Interviewer: The target is the HTH-type transcriptional regulator SarZ from Glutamicibacter, possibly just one domain of it: MVCFSLYSASRATNRAYAELLAPWQLTYTQYLVLVVLWNEGSKPVREIGDMLQLDSGTLSPLLRRLESKDYIQRQRSESDTRVVNVVLTQQGTELRNDLAHIPEQIACGTGLPDIESAKALVNSLHLITETMQTLPLADRQIPTAPMNVHP

The starting design is an 83-residue minibinder: GLKEFIEYYKKLVRKNSKKISVKDQFILFLALAIIEKTGDPKKGLEIVKKVLKELKLSPATKRIFYSMLAALKLLVKEEEKNQ

Where do they meet?

Designer: The binder's first three helices face a mostly helical target surface, including V35, N39 and the stretch from R96 to K119. It mixes nonpolar side chains with charged ones. All the complexes here are models, so structures and binding outcomes alike are predictions, not measurements.

Interviewer: Binder V22 rests on target V35 and makes a backbone hydrogen bond to N39. Binder L30 grazes target A107, T110, L112 and A118. Is V22N/L30K likely to hurt the interaction?

Designer: Yes, the prediction is far worse, with no reliable bound arrangement. Both edits put polar groups against largely nonpolar surface, which may be the cost.

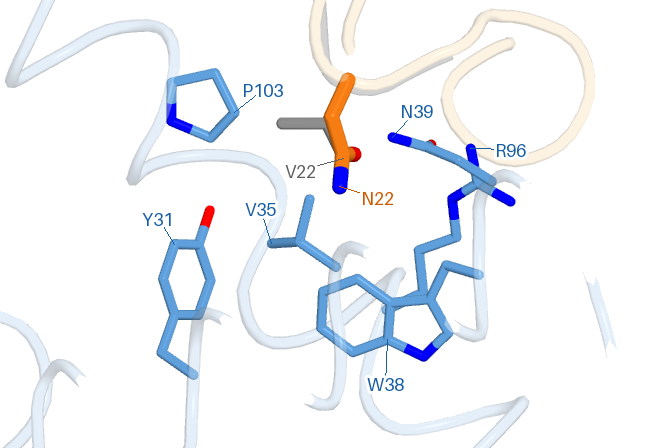
V22N, overlaid on the earlier design's pose near target V35 and N39, with the old side chain gray, the new one orange and target residues blue. Throughout, dashed lines are the polar contacts of just the one model drawn; the discussion ignores those that don't recur across predictions.

Interviewer: Binder I34 lies against target P113, D114 and I115. Binder E54 forms a salt bridge with target K119 but sits near the like-charged E116. Is binding diminished in I34V/E54K?

Designer: Yes, predicted binding drops, and the placement is uncertain. Valine offers less packing surface and lysine could repel target K119, so either might be responsible.

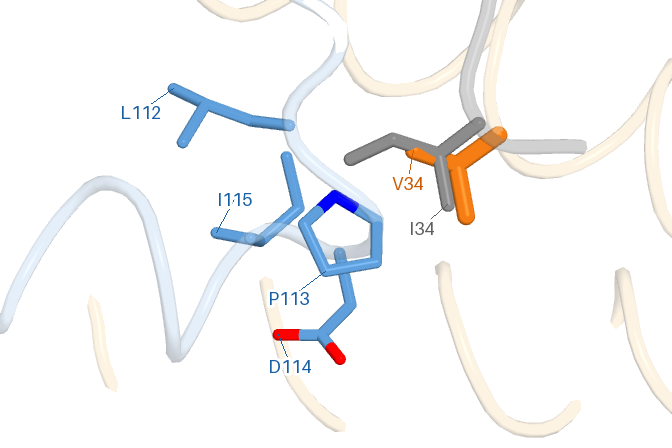
I34V beside target L112, P113, D114 and I115.

Interviewer: Binder K10 just reaches target E104, while binder K50 packs and forms a salt bridge with target E116. What's the verdict on K10D/K50R?

Designer: Strongly unfavorable in the model, which finds no convincing pose. Aspartate may repel target E104, and arginine, though still positive, may fit differently from lysine.

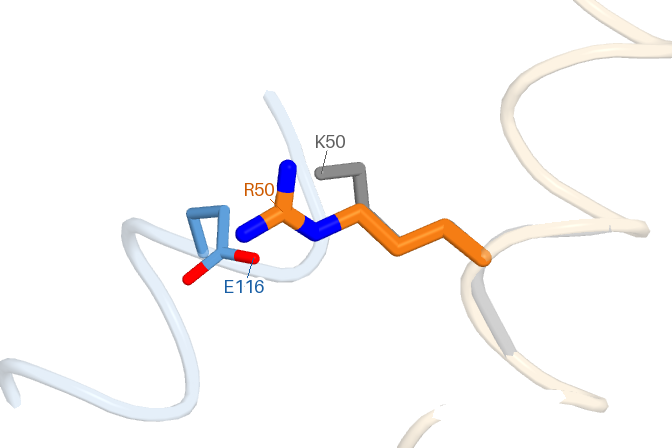
K50R, overlaid on the earlier design's pose near target E116.

Interviewer: Binder K18 leans on target N97, and binder L30 borders target L112. With K18E/L30E, would binding get stronger?

Designer: No, it is predicted to weaken sharply, with no dependable pose. Burying a carboxylate at position 30 would plausibly be expensive, though the charge reversal at 18 could contribute.

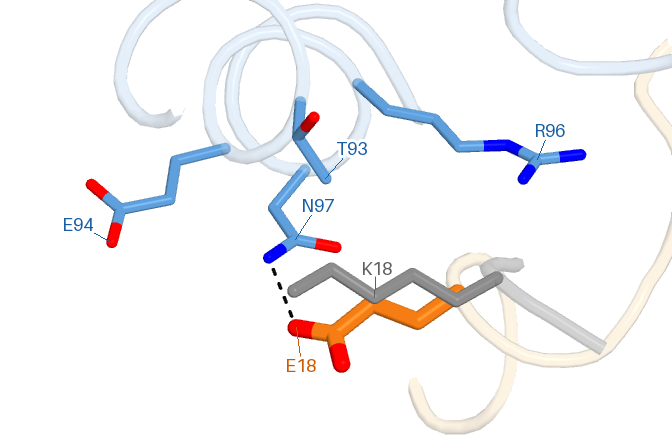
K18E near target T93, E94, R96 and N97.

Interviewer: Binder F29 covers target P103 and E104, and binder I47 brushes target I115. Should F29L/I47K hurt?

Designer: Yes, the expected loss is large, and the binder has no clear placement. Leucine may not replace the ring's broad face, and lysine brings a charge near target I115.

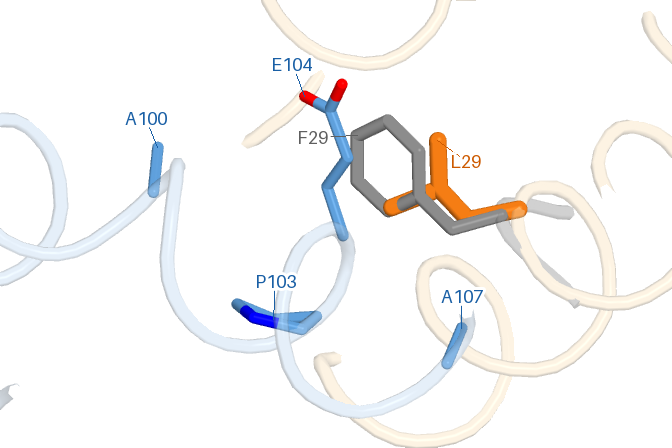
F29L near target A100, P103, E104 and A107.

Interviewer: Binder S17 hydrogen-bonds to target N97 and has a backbone bond to R96. Binder F29 sits on target P103 and E104. Does S17M/F29W diminish binding?

Designer: Yes, predicted binding is weaker and the pose doubtful. Methionine lacks serine's hydroxyl, and tryptophan may be too large for the space.

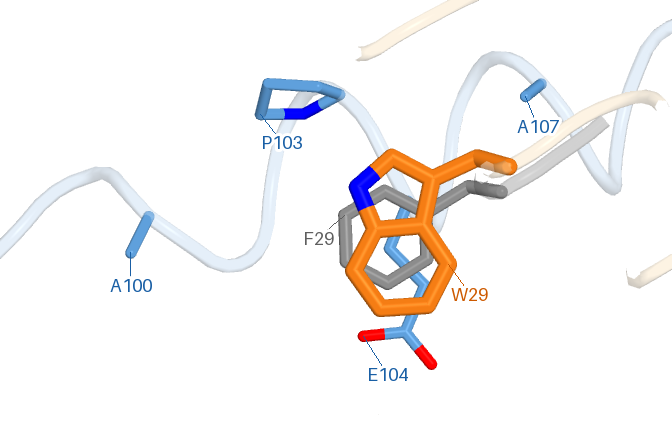
F29W near target A100, P103, E104 and A107.

Interviewer: Binder I20, in a loop, makes a backbone hydrogen bond to target R96. What's the verdict on I20N/F29E, which also replaces the ring over target P103 and E104?

Designer: Very unfavorable, by prediction, with no trustworthy arrangement. Glutamate would trade aromatic packing for a like charge beside target E104. Asparagine might also alter the loop.

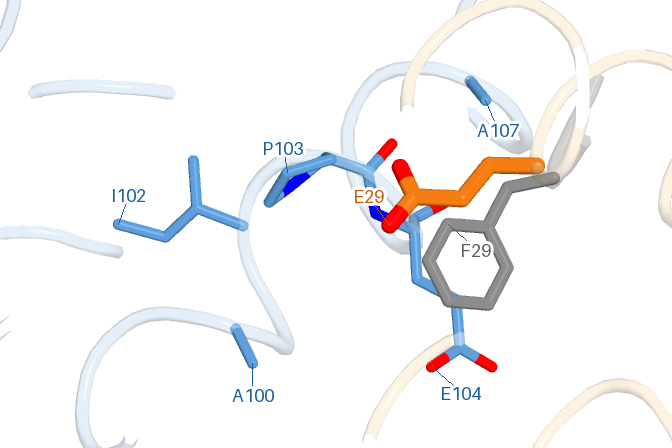
F29E, overlaid on the earlier design's pose near target P103 and E104.

Interviewer: Would K18E/L30R strengthen binding? It again replaces the binder's lysine on target N97 and its leucine near target L112.

Designer: No, modelled binding is much weaker, without a settled pose. Either charge at position 30 now accompanies a large loss, suggesting a nonpolar site, though each comes with a second edit.

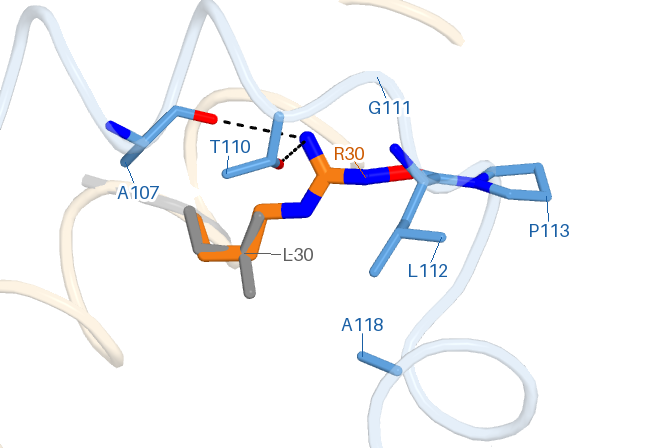
L30R near target A107, T110, L112 and A118.

Interviewer: Binder F26 packs against target I106, A107 and T110, next to binder L30's light contacts. Is F26V/L30M likely to hurt?

Designer: Yes, it is expected to, and the pose is unresolved. Both replacements are nonpolar, so shape may matter too: valine probably leaves a gap where the ring was.

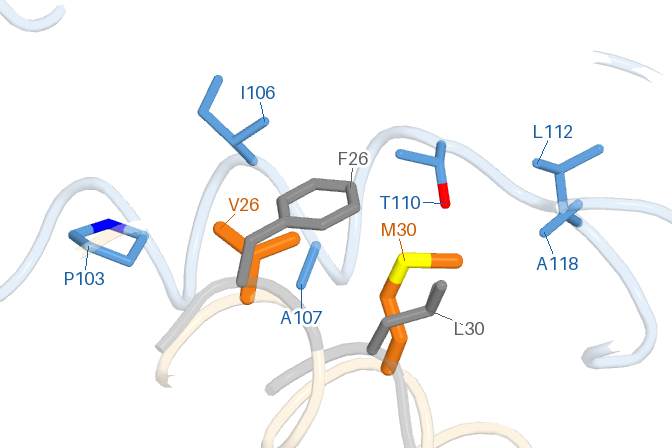
F26V/L30M near target I106, A107, T110 and L112.

Interviewer: Binder S17 has its hydrogen bonds to target R96 and N97, and binder loop residue L55 touches target K119. Is binding diminished in S17H/L55F?

Designer: No, it is predicted to be enhanced, making this the best design so far. Binder H17 packs on target R96, N97 and A100 and still hydrogen-bonds to N97, though the backbone bond to R96 goes. Binder F55 packs on target I115, and binder E54 no longer crowds target E116. Histidine's mix of ring surface and hydrogen bonding may help, but the edits share the credit. Both carry forward.

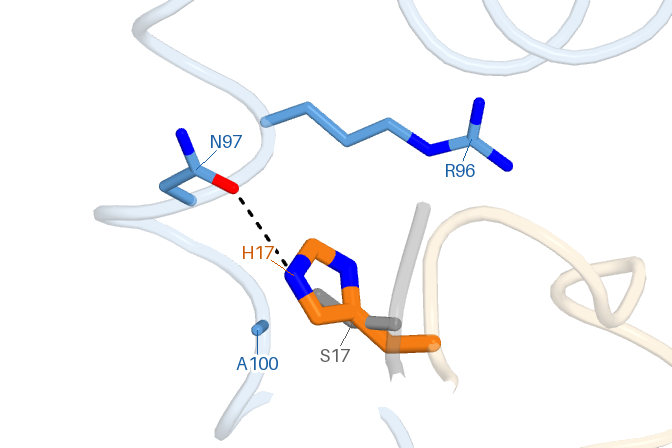
S17H beside target R96, N97 and A100.

Interviewer: In that design, binder K18 only skims target R96 and N97, while binder L30 packs on target L112. What's the verdict on K18W/L30F?

Designer: Unfavorable: weaker predicted binding. Binder W18 just grazes target R96, while binder F30 reaches target L112, D114, I115 and A118. The wider contact doesn't explain the loss; perhaps the ring fits with strain, or tryptophan is poorly placed.

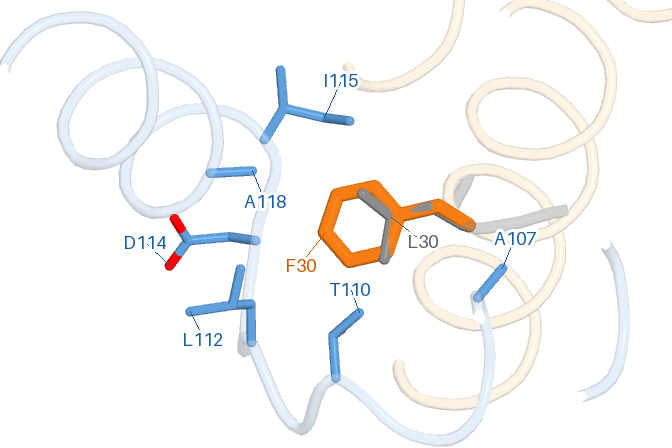
L30F near target L112, D114, I115 and A118.

Interviewer: Binder I47 is in slight contact with target I115, and binder R63, on the fourth helix, has no lasting target contact. Would I47S/R63E bind more strongly?

Designer: Yes, the model says so, and this becomes the best design so far. Binder S47 still only brushes target I115, binder E63 has no steady partner, and binder F55 loses its packing on I115. The contacts don't account for the gain.

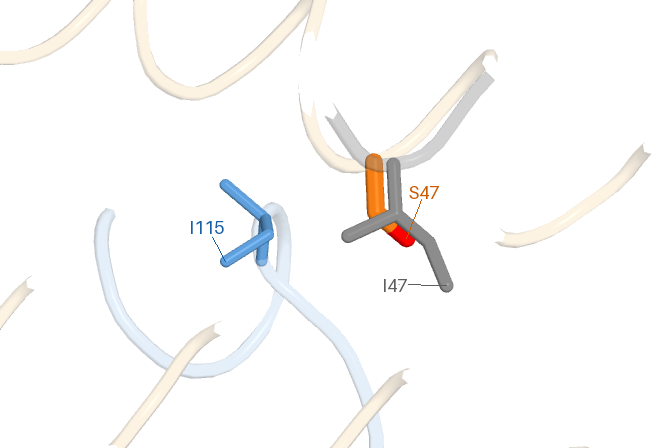
I47S near target I115.

Interviewer: Binder K18 skims target R96 and N97, and binder K23 holds no steady contact. Should K18R/K23E hurt?

Designer: No, predicted binding stays about the same, so neither edit is kept. Binder R18 remains peripheral, and binder E23 gains a hydrogen bond to target N39. An exposed bond may add little because water competes for it.

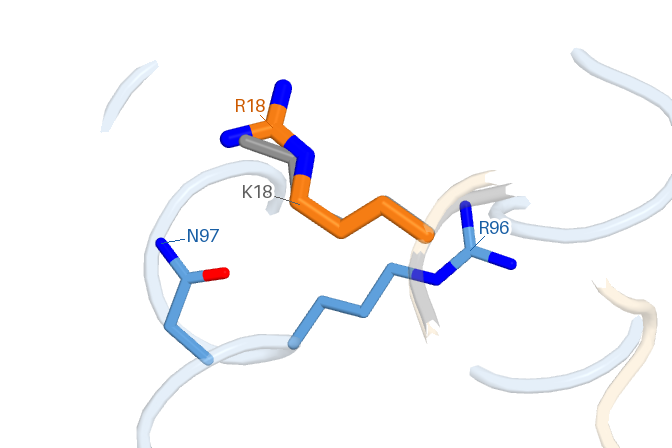
K18R near target R96 and N97.

Interviewer: Binder V22 meets target V35 and N39, and binder I34 lies along target P113, D114 and I115. Is binding diminished in V22I/I34H?

Designer: Yes, greatly, in a prediction that yields no credible pose. Histidine may be too polar or the wrong shape for that patch, and the extra bulk at position 22 could also count.

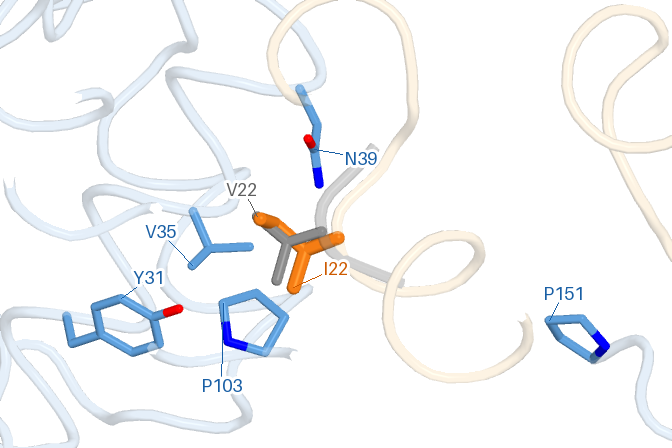
V22I near target Y31, V35, N39 and P103.

Interviewer: Binder K50 now packs on target I115 and E116, with a salt bridge to E116. Binder E54 packs on target K119 and makes a backbone hydrogen bond to it. What's the verdict on K50Q/E54Y?

Designer: Favorable: predicted binding is stronger, and both edits join the best design so far. Binder Q50 keeps the packing on target I115 but gives up the salt bridge. Binder Y54 spreads across target I115, E116 and K119, retaining the backbone bond. Elsewhere, binder V22 loses its bond to target N39. Aromatic packing may outweigh the lost charge pair, though neither edit is tested alone.

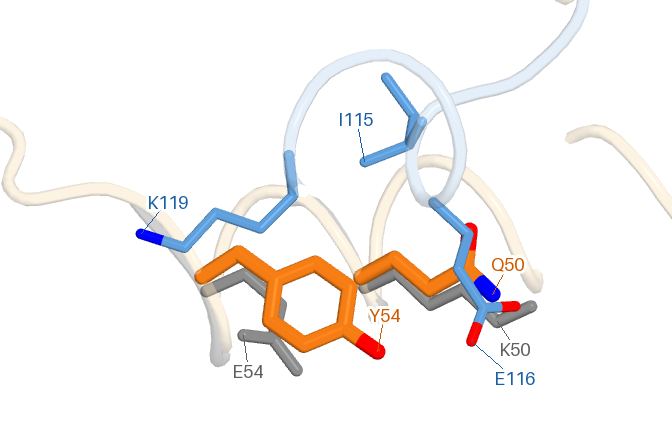
K50Q/E54Y beside target I115, E116 and K119.

Interviewer: Binder K18 still just grazes target R96 and N97, and binder loop residue K56 has no regular partner. Would K18Q/K56S strengthen binding?

Designer: No, it is expected to stay about level, and the edits are dropped. Binder Q18 hydrogen-bonds to target N97, while binder S56 makes no steady contact. Both positions are probably too peripheral for these swaps to matter.

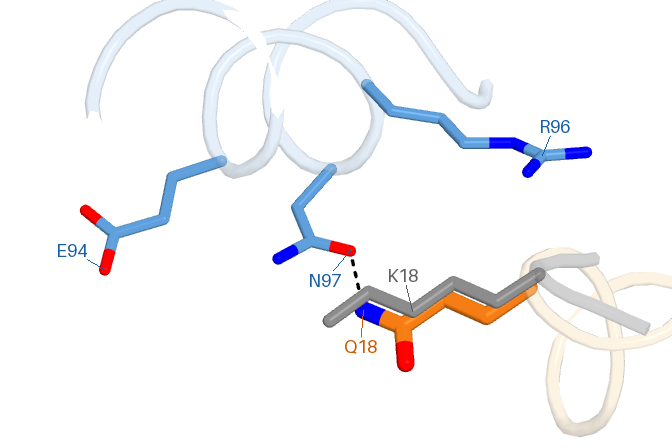
K18Q near target E94, R96 and N97.

Interviewer: Binder V22 packs on target V35, and binder L30 on target L112. Is V22I/L30P likely to hurt?

Designer: Yes, the predicted loss is large. Binder I22 adds contacts with target W38 and R96 and a backbone bond to N39, and binder H17 gains one to target R96. But binder P30 touches target A107 instead of L112, and binder F26 shifts from target A107 and T110 toward P103. Proline may distort the second helix, although V22I also appears in another poor variant and can't be cleared.

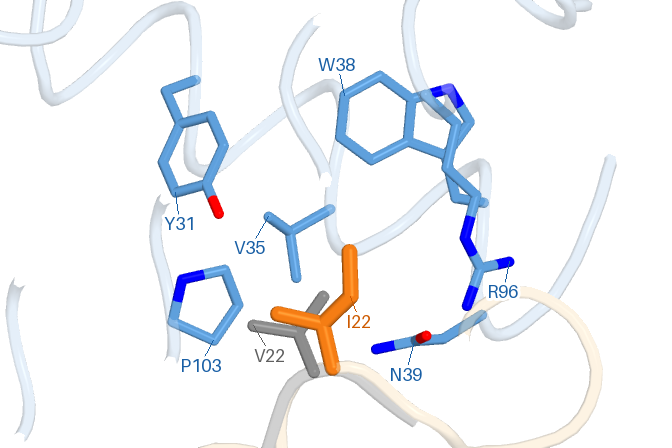
V22I near target V35, W38, N39 and R96.

Interviewer: K18Q/K23E replaces the binder lysine skimming target R96 and N97 and the one at 23 with no steady contact. Is binding diminished?

Designer: No, it is essentially unchanged in the model. Binder Q18 hydrogen-bonds to target N97 and makes a backbone bond to R96, and binder V22 regains its bond to target N39. Binder E23 has no lasting contact. Again, extra bonds at the rim seem to buy little, and the edits aren't kept.

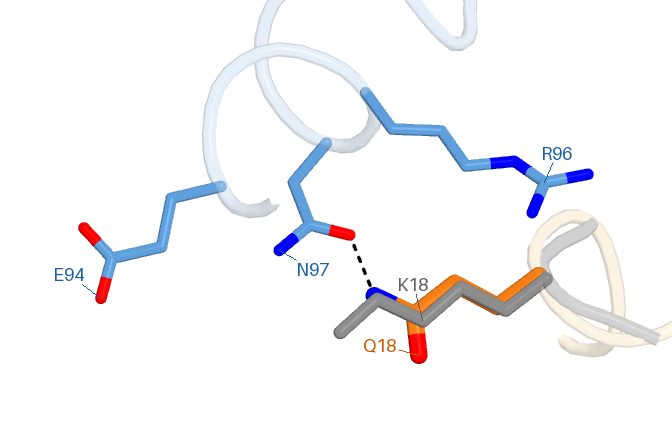
K18Q beside target E94, R96 and N97.

Interviewer: Which design is best overall?

Designer: The one carrying S17H/I47S/K50Q/E54Y/L55F/R63E. It is predicted to bind far better than the start, with a confidently modelled interface: GLKEFIEYYKKLVRKNHKKISVKDQFILFLALAIIEKTGDPKKGLESVKQVLKYFKLSPATKEIFYSMLAALKLLVKEEEKNQ

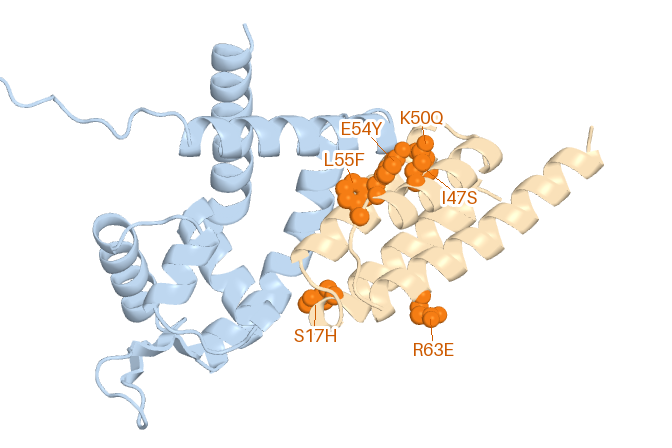
The whole final complex, with the target pale blue, the binder pale orange and side chains that differ from the start as orange spheres.

Interviewer: What does this target want from a binder?

Designer: The predictions favor an intact, nonpolar face on the binder's second helix: V22 on target V35, F26 on target I106, A107 and T110, F29 on target E104, L30 on target L112, and I34 on target P113 through I115. Every variant altering these fares worse, though paired edits blur individual blame.

On one flank, the favored design has binder H17 packing and hydrogen-bonding at target N97, with binder R14 paired to target E104 and binder I20 bonded to target R96. On the other, binder Q50, V51 and Y54 gather around target I115, and the rings of binder Y54 and F55 meet target K119. A salt bridge to target E116 appears dispensable. Serine at binder 47 and glutamate at 63 are favored together, for unclear reasons.

Binder positions 18, 23 and 56 tolerate some polar swaps without benefit. The predictions argue against charge or proline in the nonpolar face, against resizing its side chains, and against assuming that more contacts mean a better design.